Redesigning a minibinder against a bacterial rubrerythrin family protein

The target is a bacterial protein of the rubrerythrin family, and the sequence used here may be one domain of it. The binder is a 93-residue minibinder. Everything said below about structure and binding comes from computer prediction, and nothing was measured in a laboratory.

Target sequence: MDKDFTLLMEESTNLELNVADLYLLFNSLFPEDSNFWWELALEEKSHAALIRSGKDFFEPKNQFPHDLLADSLQTLKDINSKLNLLIKKYKDTSPSREEAFNIAFKLENSASELHYQNFMSKETSSRIDNIFKQLNKDDKDHAMRICSYMENHGIPLQSKNG

Starting binder sequence: SKKKEKEIKEAIKKVKKYLKKLKKQFDKVDKIDDEDGVIDIYEKVIKIYRDARKYDSPKVGKLFEKVYNLADKVIKKLLSKAKKIRKKKKKKQ

This is the structural model for those sequences.
């Protein structure tokens, strides 16, 4: 029983739920994009549920896929703290539509989210890995989906040429 | 708007079908006796949840909440069963 790994799973669950909360806020703020944000929020909630349930079944046997998670607890705590502050800010002072999409794009390209995408793209014969991949088979690369939606709707990408 | 109403009705029908599938998995938990059975039901619940999620929307959200709650109930029952199976295995070792 590895306390550090248990805490990592818990904080990763918190991250997925906080991202879901941000996307639900965007769902409520931007009716023209509501289906897009709703779908992403639901997928983030599904990711959190997968980590939580998988912890219960597979951690006692040392079978939880450790490469599904980021490797730094403190990094996850720092991201969660910043995300909580951002959500509080946006509840008080709404972002623009462009700001919302660019924040989400930056968030999905963070190192913590890239571990998840790397896990989903790997080839594996592990049954447990493939069960985790099944839930998210159609939930590929949120960053790419955000970018494609922005292009299709004329929303400029700020971090690089548009 | 009649097209959107038809889509909502079809989504509700699909979600109710997935609820029935989850209830079947709930009942099957009582019959499993080994770790492979545990993993089989876990995998099936995850698949059902994934497939039902595709029909979720703000307009059907309360019905999908029932899917989430029932899936959670199956998972909790399954975990209790898994602990008993693992306990019996350790005592034999």
């Amino acid at each position: 029983m590895d306390k550090d790994f248990t805490l990592l799973m818990e904080e990763s669950t918190n991250l997925e739920l906080n991202v879901a909360d941000l996307y639900l806020l965007f769902n409520s703020l931007f009716p023209e994009d509501s289906n897009f944000w709703w779908e992403l929020a639901l997928e983030e909630k599904s990711h959190a549920a997968l980590i939580r349930s998988g912890k219960d079944f597979f951690e006692p046997k040392n079978q939880f896929p450790h490469d599904l998670l980021a490797d730094s607890l403190q990094t996850l705590k720092d991201i969660n703290s910043k995300l909580n502050l951002l959500i509080k800010k946006y509840k008080d002072t709404s972002p623009s539509r462009e700001e919302a999409f660019n924040i989400a794009f930056k968030l999905e390209n963070s190192a913590s989210e890239l571990h998840y995408q790397n896990f989903m793209s790997k080839e594996t014969s592990s049954r447990i890995d493939n069960i985790f991949k099944q839930l998210n088979k159609d939930d590929k690369d949120h960053a790419m989906r955000i970018c494609s939606y922005m292009e299709n709707h004329g929303i400029p990408l700020q971090s690089k040429n548009g | 708007s009649k097209k959107k109403e038809k889509e909502i009705k079809e989504a509700i029908k699909k979600v109710k079908k997935y609820l029935k599938k989850l209830k079947k998995q709930f009942d099957k938990v009582d019959k499993i006796d080994d770790e492979d059975g545990v993993i089989d039901i876990y995998e099936k619940v995850i698949k059902i949840y994934r497939d039902a999620r595709k029909y979720d929307s703000p307009k059907v959200g309360k019905l999908f909440e029932k899917v989430y709650n029932l899936a959670d109930k199956v998972i909790k029952k399954l975990l209790s069963k898994a602990k008993k199976i693992r306990k019996k295995k350790k005592k034999k070792q």

The site lies mostly on target helices. One stretch, from N27 to F58, offers greasy and aromatic residues (W38, L42, L50, F57, F58) among small ones (S46, A49, S53). A second, from R127 to N136, adds R127, I128, I131 and L135. Charge sits around them: D138 and D139 are acidic, K61 and K137 basic. The binder meets this surface with its second and third helices and the loop between them. Its Y42, I46 and R53 come from helix 2, D56 and P58 from the loop, and L78 and L79 from helix 3.

The first variant carried A82G. The binder's A82, on helix 3, only grazed the target's F57. The swap is predicted to diminish binding, so the parent stayed as it was. G82 could not be placed with confidence. Glycine has no side chain and loosens helices, which may be the reason.

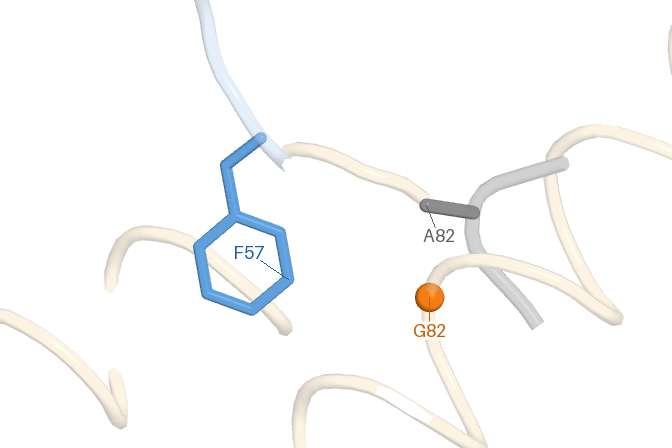
Close-up of A82G, with the old side chain in gray, the new one in orange and the target's F57 in blue. Here and below, any dashes link polar atoms that lie close in one sampled model; the text follows the consensus of the predictions, so the two can differ.

The next variant paired K47L with D56S. K47 lay against the target's Q134, while D56, in the loop, sat against W38 and L42. The pair is predicted to bind better and became the new parent. L47 kept the Q134 contact, S56 formed a hydrogen bond to W38, and the neighboring P58 reached S34 and N35. Removing a negative charge from beside two largely nonpolar side chains may have helped, but the two swaps were not separated.

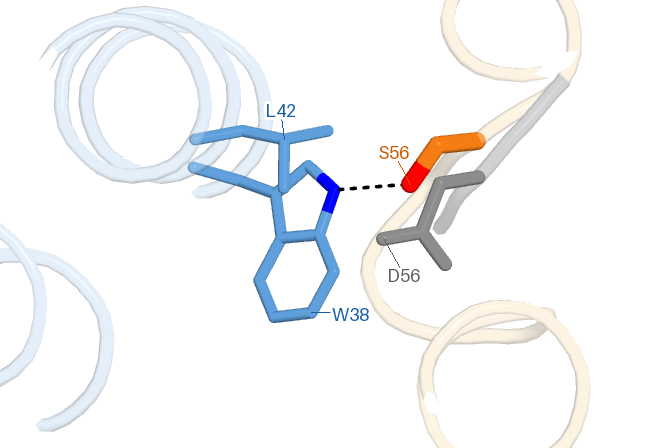
Close-up of D56S, with the target's W38 and L42.

Y42F came next, alone. In the parent, Y42 packed against S53, F57, F58 and I131 of the target and hydrogen-bonded to S53. Computed binding goes down by a large margin, and the swap was dropped. F42 kept all the packing and lost only the hydrogen bond. That loss is the likeliest reason, though it looks small for so large a drop.

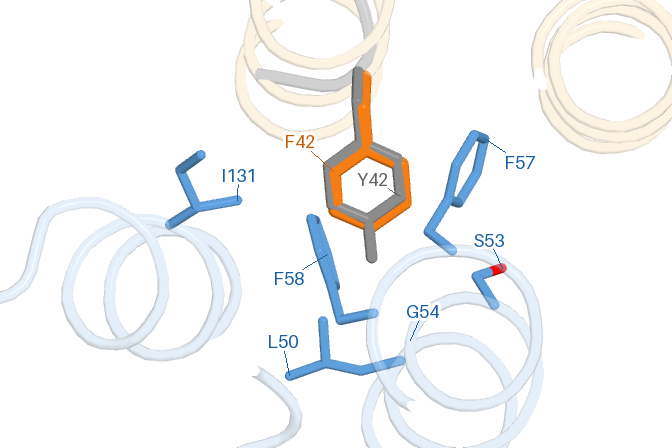
Close-up of Y42F, with the target's L50, S53, G54, F57, F58 and I131.

I39V trimmed a helix 2 side chain that rested on the target's R127. The swap is predicted to be neutral, and the parent was kept. V39 still touched R127, and since valine is only slightly smaller than isoleucine and just as nonpolar, little had probably changed.

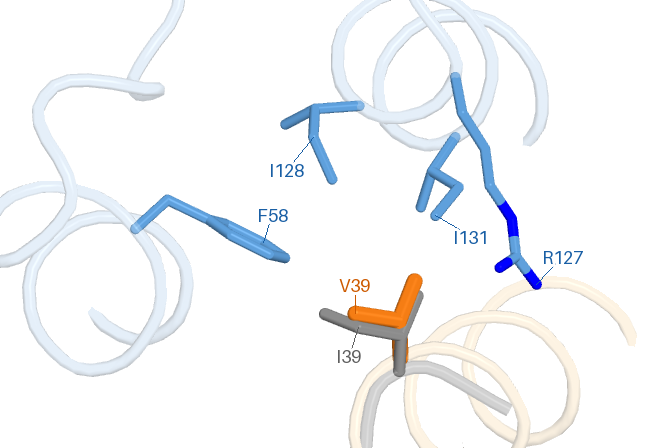
Close-up of I39V, with the target's F58, R127, I128 and I131.

Another variant combined Y42F with L78A. Y42 had the contacts already described, and L78, on helix 3, packed against F57. Together the swaps are predicted to be deleterious, so neither was carried forward. F42 picked up L50 but lost its contact with S53, and A78 still touched F57. Alanine offers F57 much less nonpolar surface than leucine, which may have contributed alongside the lost hydroxyl.

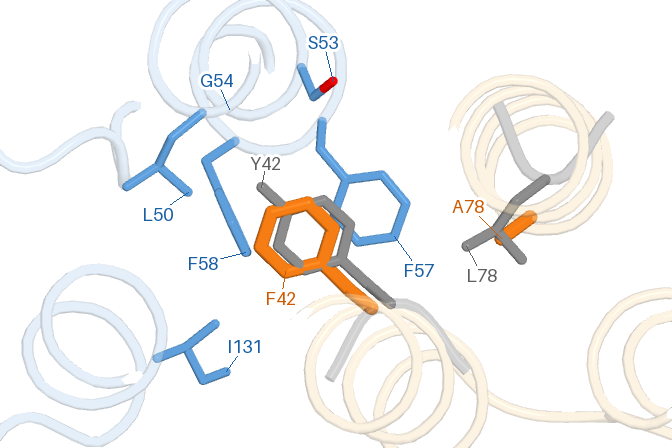
Close-up of Y42F and L78A, with the target's L50, S53, G54, F57, F58 and I131.

I46F enlarged a helix 2 residue that had been packing on Q134 and L135. This single swap is predicted to stabilize the complex, and it became part of the parent. F46 covered A49, L50, S53 and L135. Nearby, D36 gained a salt bridge with R127 while E43 lost its own. The larger aromatic side chain probably buries more of the target's nonpolar surface.

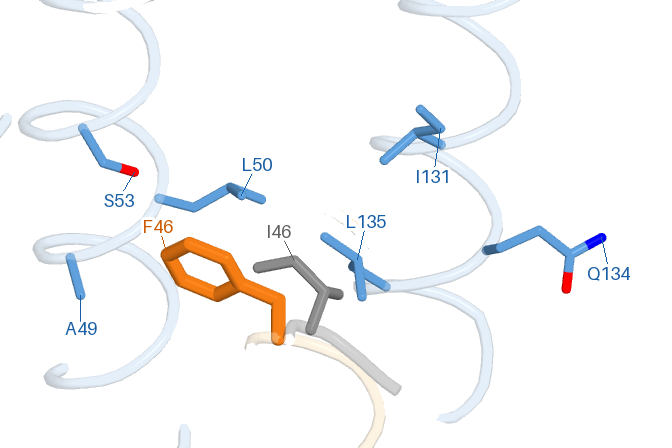
Close-up of I46F, with the target's A49, L50, S53, I131, Q134 and L135.

Three swaps then came together: E43R, F46K and L79V. E43 touched I131, F46 had the broad contact just described, and L79 packed on D56 and F57. The variant is predicted to bind far worse and was set aside. R43 and V79 kept their contacts, but K46 held only L50 and L135, and D40 lost its salt bridge with R127. Two added positive charges, in a nonpolar patch and near the target's arginine, are a plausible cause.

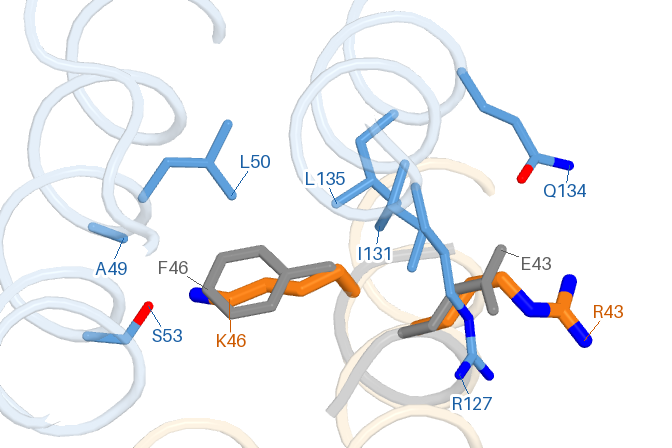
Close-up of F46K and E43R, with the target's A49, L50, S53, R127, I131, Q134 and L135.

Y42F was tried again, now with F46 in the parent. Y42 packed on L50, S53, F57 and F58 and hydrogen-bonded to S53. This time the swap is predicted to make no real difference, and Y42 stayed. F42 kept all four packing contacts without the hydrogen bond. Perhaps the packing added by F46 made that bond matter less.

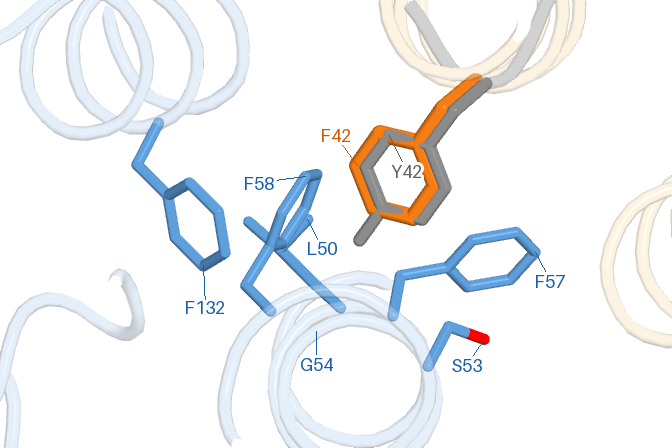
Close-up of Y42F, with the target's L50, S53, G54, F57, F58 and F132.

E35Y replaced an acidic helix 2 residue lying against the target's K61. Computed binding goes down, so E35 remained. Y35 still packed on K61 and gained a hydrogen bond to the backbone of F57, but the binder's R86 lost that same bond and its own contact with K61. The new tyrosine seems to have taken over R86's role while giving up a negative charge beside a lysine.

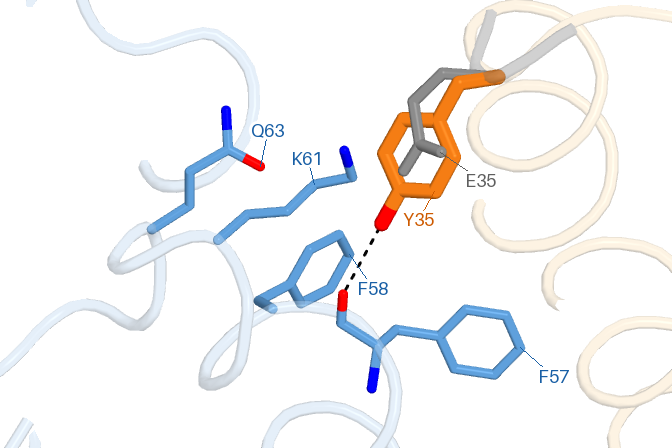
Close-up of E35Y, with the target's F57, F58, K61 and Q63.

L79I and A82M were tried as a pair. L79 packed on D56 and F57, and A82 just brushed F57. The variant is predicted to destabilize the complex, and the parent was unchanged. I79 kept both contacts, while M82 found no steady one. F46 lost S53 and I75 lost F57, though E35 gained a salt bridge with K61. The contacts are too mixed to say which swap did the harm.

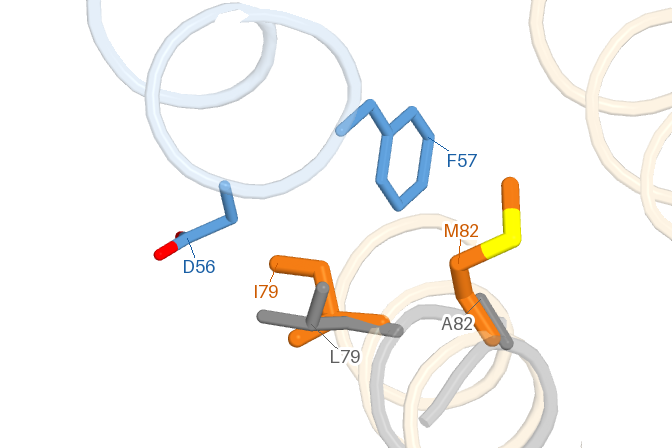
Close-up of L79I and A82M, with the target's D56 and F57.

R53H, K54F and L79I made up the next variant. R53 packed on L42 and E43, hydrogen-bonded to S46 and formed a salt bridge with D139; K54 paired with D138; L79 lay on D56 and F57. The trio is predicted to diminish binding severely, and none of it was kept. No swapped residue could be placed reliably. Losing positive charge opposite two aspartates is a reasonable suspect.

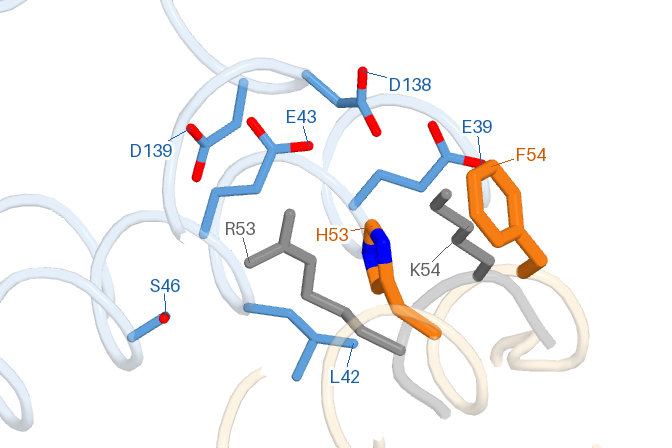
Close-up of R53H and K54F, with the target's E39, L42, E43, S46, D138 and D139.

S57Y and L78R followed. S57, in the loop, made only faint contact with N35 and W38, whereas L78 packed on F57. The pair is predicted to be strongly deleterious, and the parent held. Neither new side chain settled into a trustworthy position. A charged arginine is a poor match for the nonpolar contact leucine had made, but the bulky Y57 may share the blame.

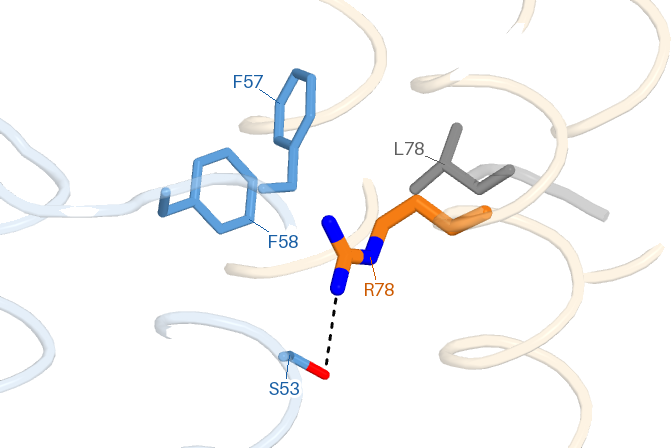
Close-up of L78R, with the target's S53, F57 and F58.

F46M was then combined with L79D. F46 covered A49, L50, S53 and L135, and L79 sat on D56 and F57. The variant is predicted to bind much worse and was not adopted. Again the model gave no dependable placement for either residue. L79D puts a negative charge near the target's own D56 and against an aromatic ring, a likely problem, but the effect of F46M cannot be separated from it.

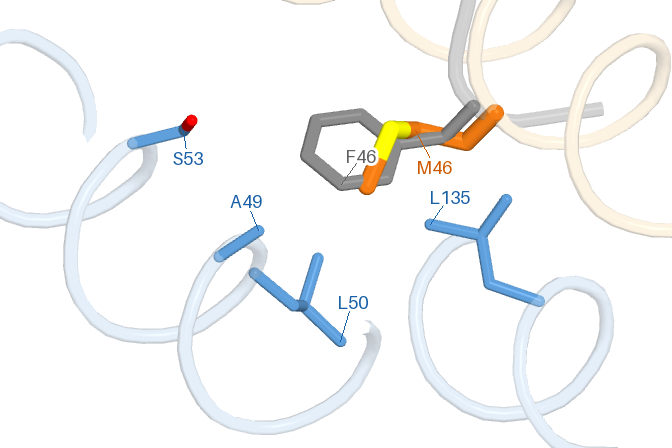
Close-up of F46M, with the target's A49, L50, S53 and L135.

E43Q, R50K and I75L came as a set. E43 touched I131, R50 hydrogen-bonded to the backbone of Q134, and I75 packed on F57. The set is predicted to be beneficial, and all three swaps entered the parent. Q43 kept I131 and added a hydrogen bond to Q134, L75 stayed on F57, and K50 made only loose contact around Q134, L135, K137 and D138. The neutral Q43 may suit its polar neighbor better, though no swap was tested alone.

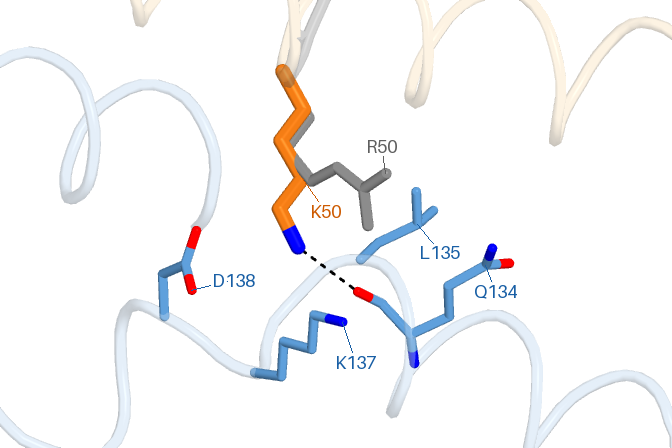
Close-up of R50K, with the target's Q134, L135, K137 and D138.

Next came E35D, Y42L and K50S. E35 rested on K61, Y42 packed on S53, F57 and F58 with its hydrogen bond to S53, and K50 was loosely placed. Computed binding goes down sharply, and the parent stood. D35 formed a salt bridge with K61, but L42 kept only F57 and F58, S50 touched little, and L47 lost both Q134 and L135. Losing the aromatic ring at 42 may be part of the cause.

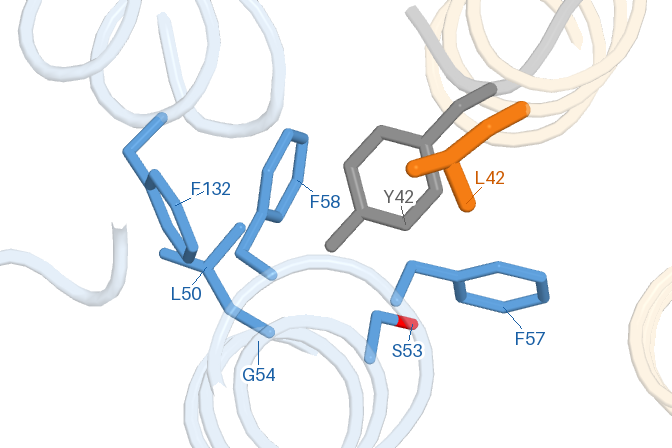
Close-up of Y42L, with the target's L50, S53, G54, F57, F58 and F132.

S57T and L78H formed another pair, at a loop residue grazing N35 and W38 and a leucine packed on F57. They are predicted to bind worse together, and neither was carried forward. H78 still touched F57, T57 stayed near W38 alone, and Y49 even gained a hydrogen bond to S46. Histidine is more polar than leucine, which may weaken the contact with F57.

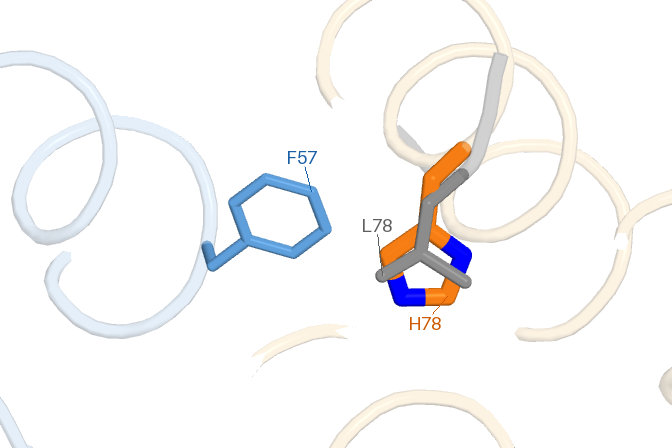
Close-up of L78H, with the target's F57.

Y42F returned, this time with S57T. Y42 packed on S53, F57 and F58 and hydrogen-bonded to S53; S57 barely met N35 and W38. The pair is predicted to boost binding and became the parent. F42 spread over L50, S53, G54, F57 and F58, I39 reached F58, and T57 changed little, while F64 lost L42. Wider nonpolar packing may have outweighed the lost hydrogen bond, but the share owed to S57T is unknown.

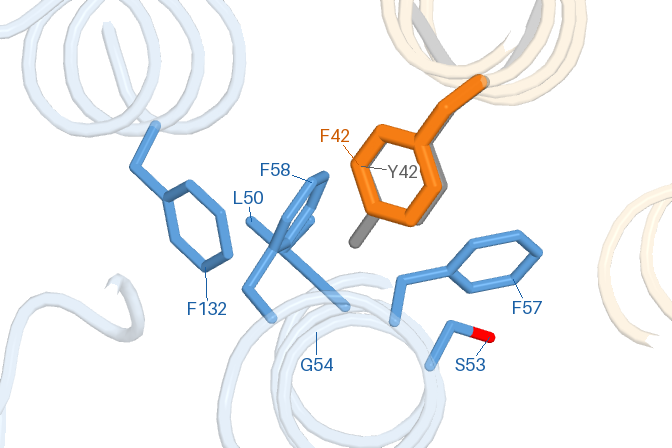
Close-up of Y42F, with the target's L50, S53, G54, F57, F58 and F132.

I39V and K44N were tried together. I39 packed on F58, R127 and I128, and K44 had no steady contact with the target. Predicted binding is essentially unchanged, and the parent was retained. V39 kept all three contacts and N44 made none, which fits the flat result.

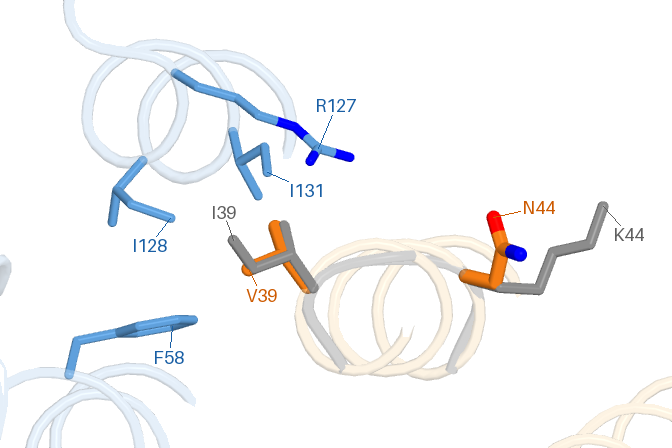
Close-up of I39V and K44N, with the target's F58, R127, I128 and I131.

The best design overall is therefore the parent that carried Y42F and S57T, and it is predicted to bind far better than the starting binder.

Final binder sequence: SKKKEKEIKEAIKKVKKYLKKLKKQFDKVDKIDDEDGVIDIFQKVFLIYKDARKYSTPKVGKLFEKVYNLADKVLKKLLSKAKKIRKKKKKKQ

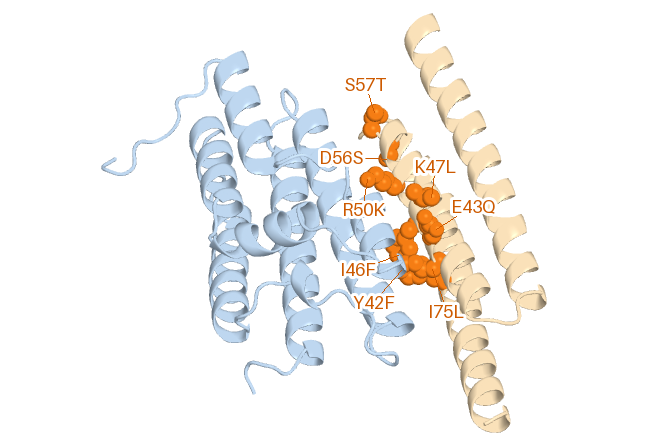
The whole final complex, with the target in pale blue, the binder in pale orange and the side chains that differ from the start as orange spheres.

What does this target want from a binder? The predictions favor broad nonpolar packing at the center of helix 2. Position 46 gives the clearest lesson, since phenylalanine alone improved on isoleucine there. Position 42 favors an aromatic residue, and whether tyrosine's hydroxyl is needed depends on the surroundings: losing it was costly early on and harmless once F46 was present. Position 39 accepts isoleucine or valine.

On helix 3, leucine at 78 and 79 suits the target's F57. Every variant that changed either one fared worse, though always with other swaps alongside. A82 is best left small but not reduced to glycine.

Around this core, charge should complement the target. The predictions favor an acid at 35 near K61, and keeping R53 near D139 and K54 near D138 looks prudent, although those two were only changed together. Leucine at 47, serine at 56 and glutamine at 43 all arrived in favorable combinations, so their separate worth is unproven. The main things to avoid are charged side chains against F57 or in the patch around L50 and L135, and swaps that take contacts away from neighbors, as E35Y did to R86.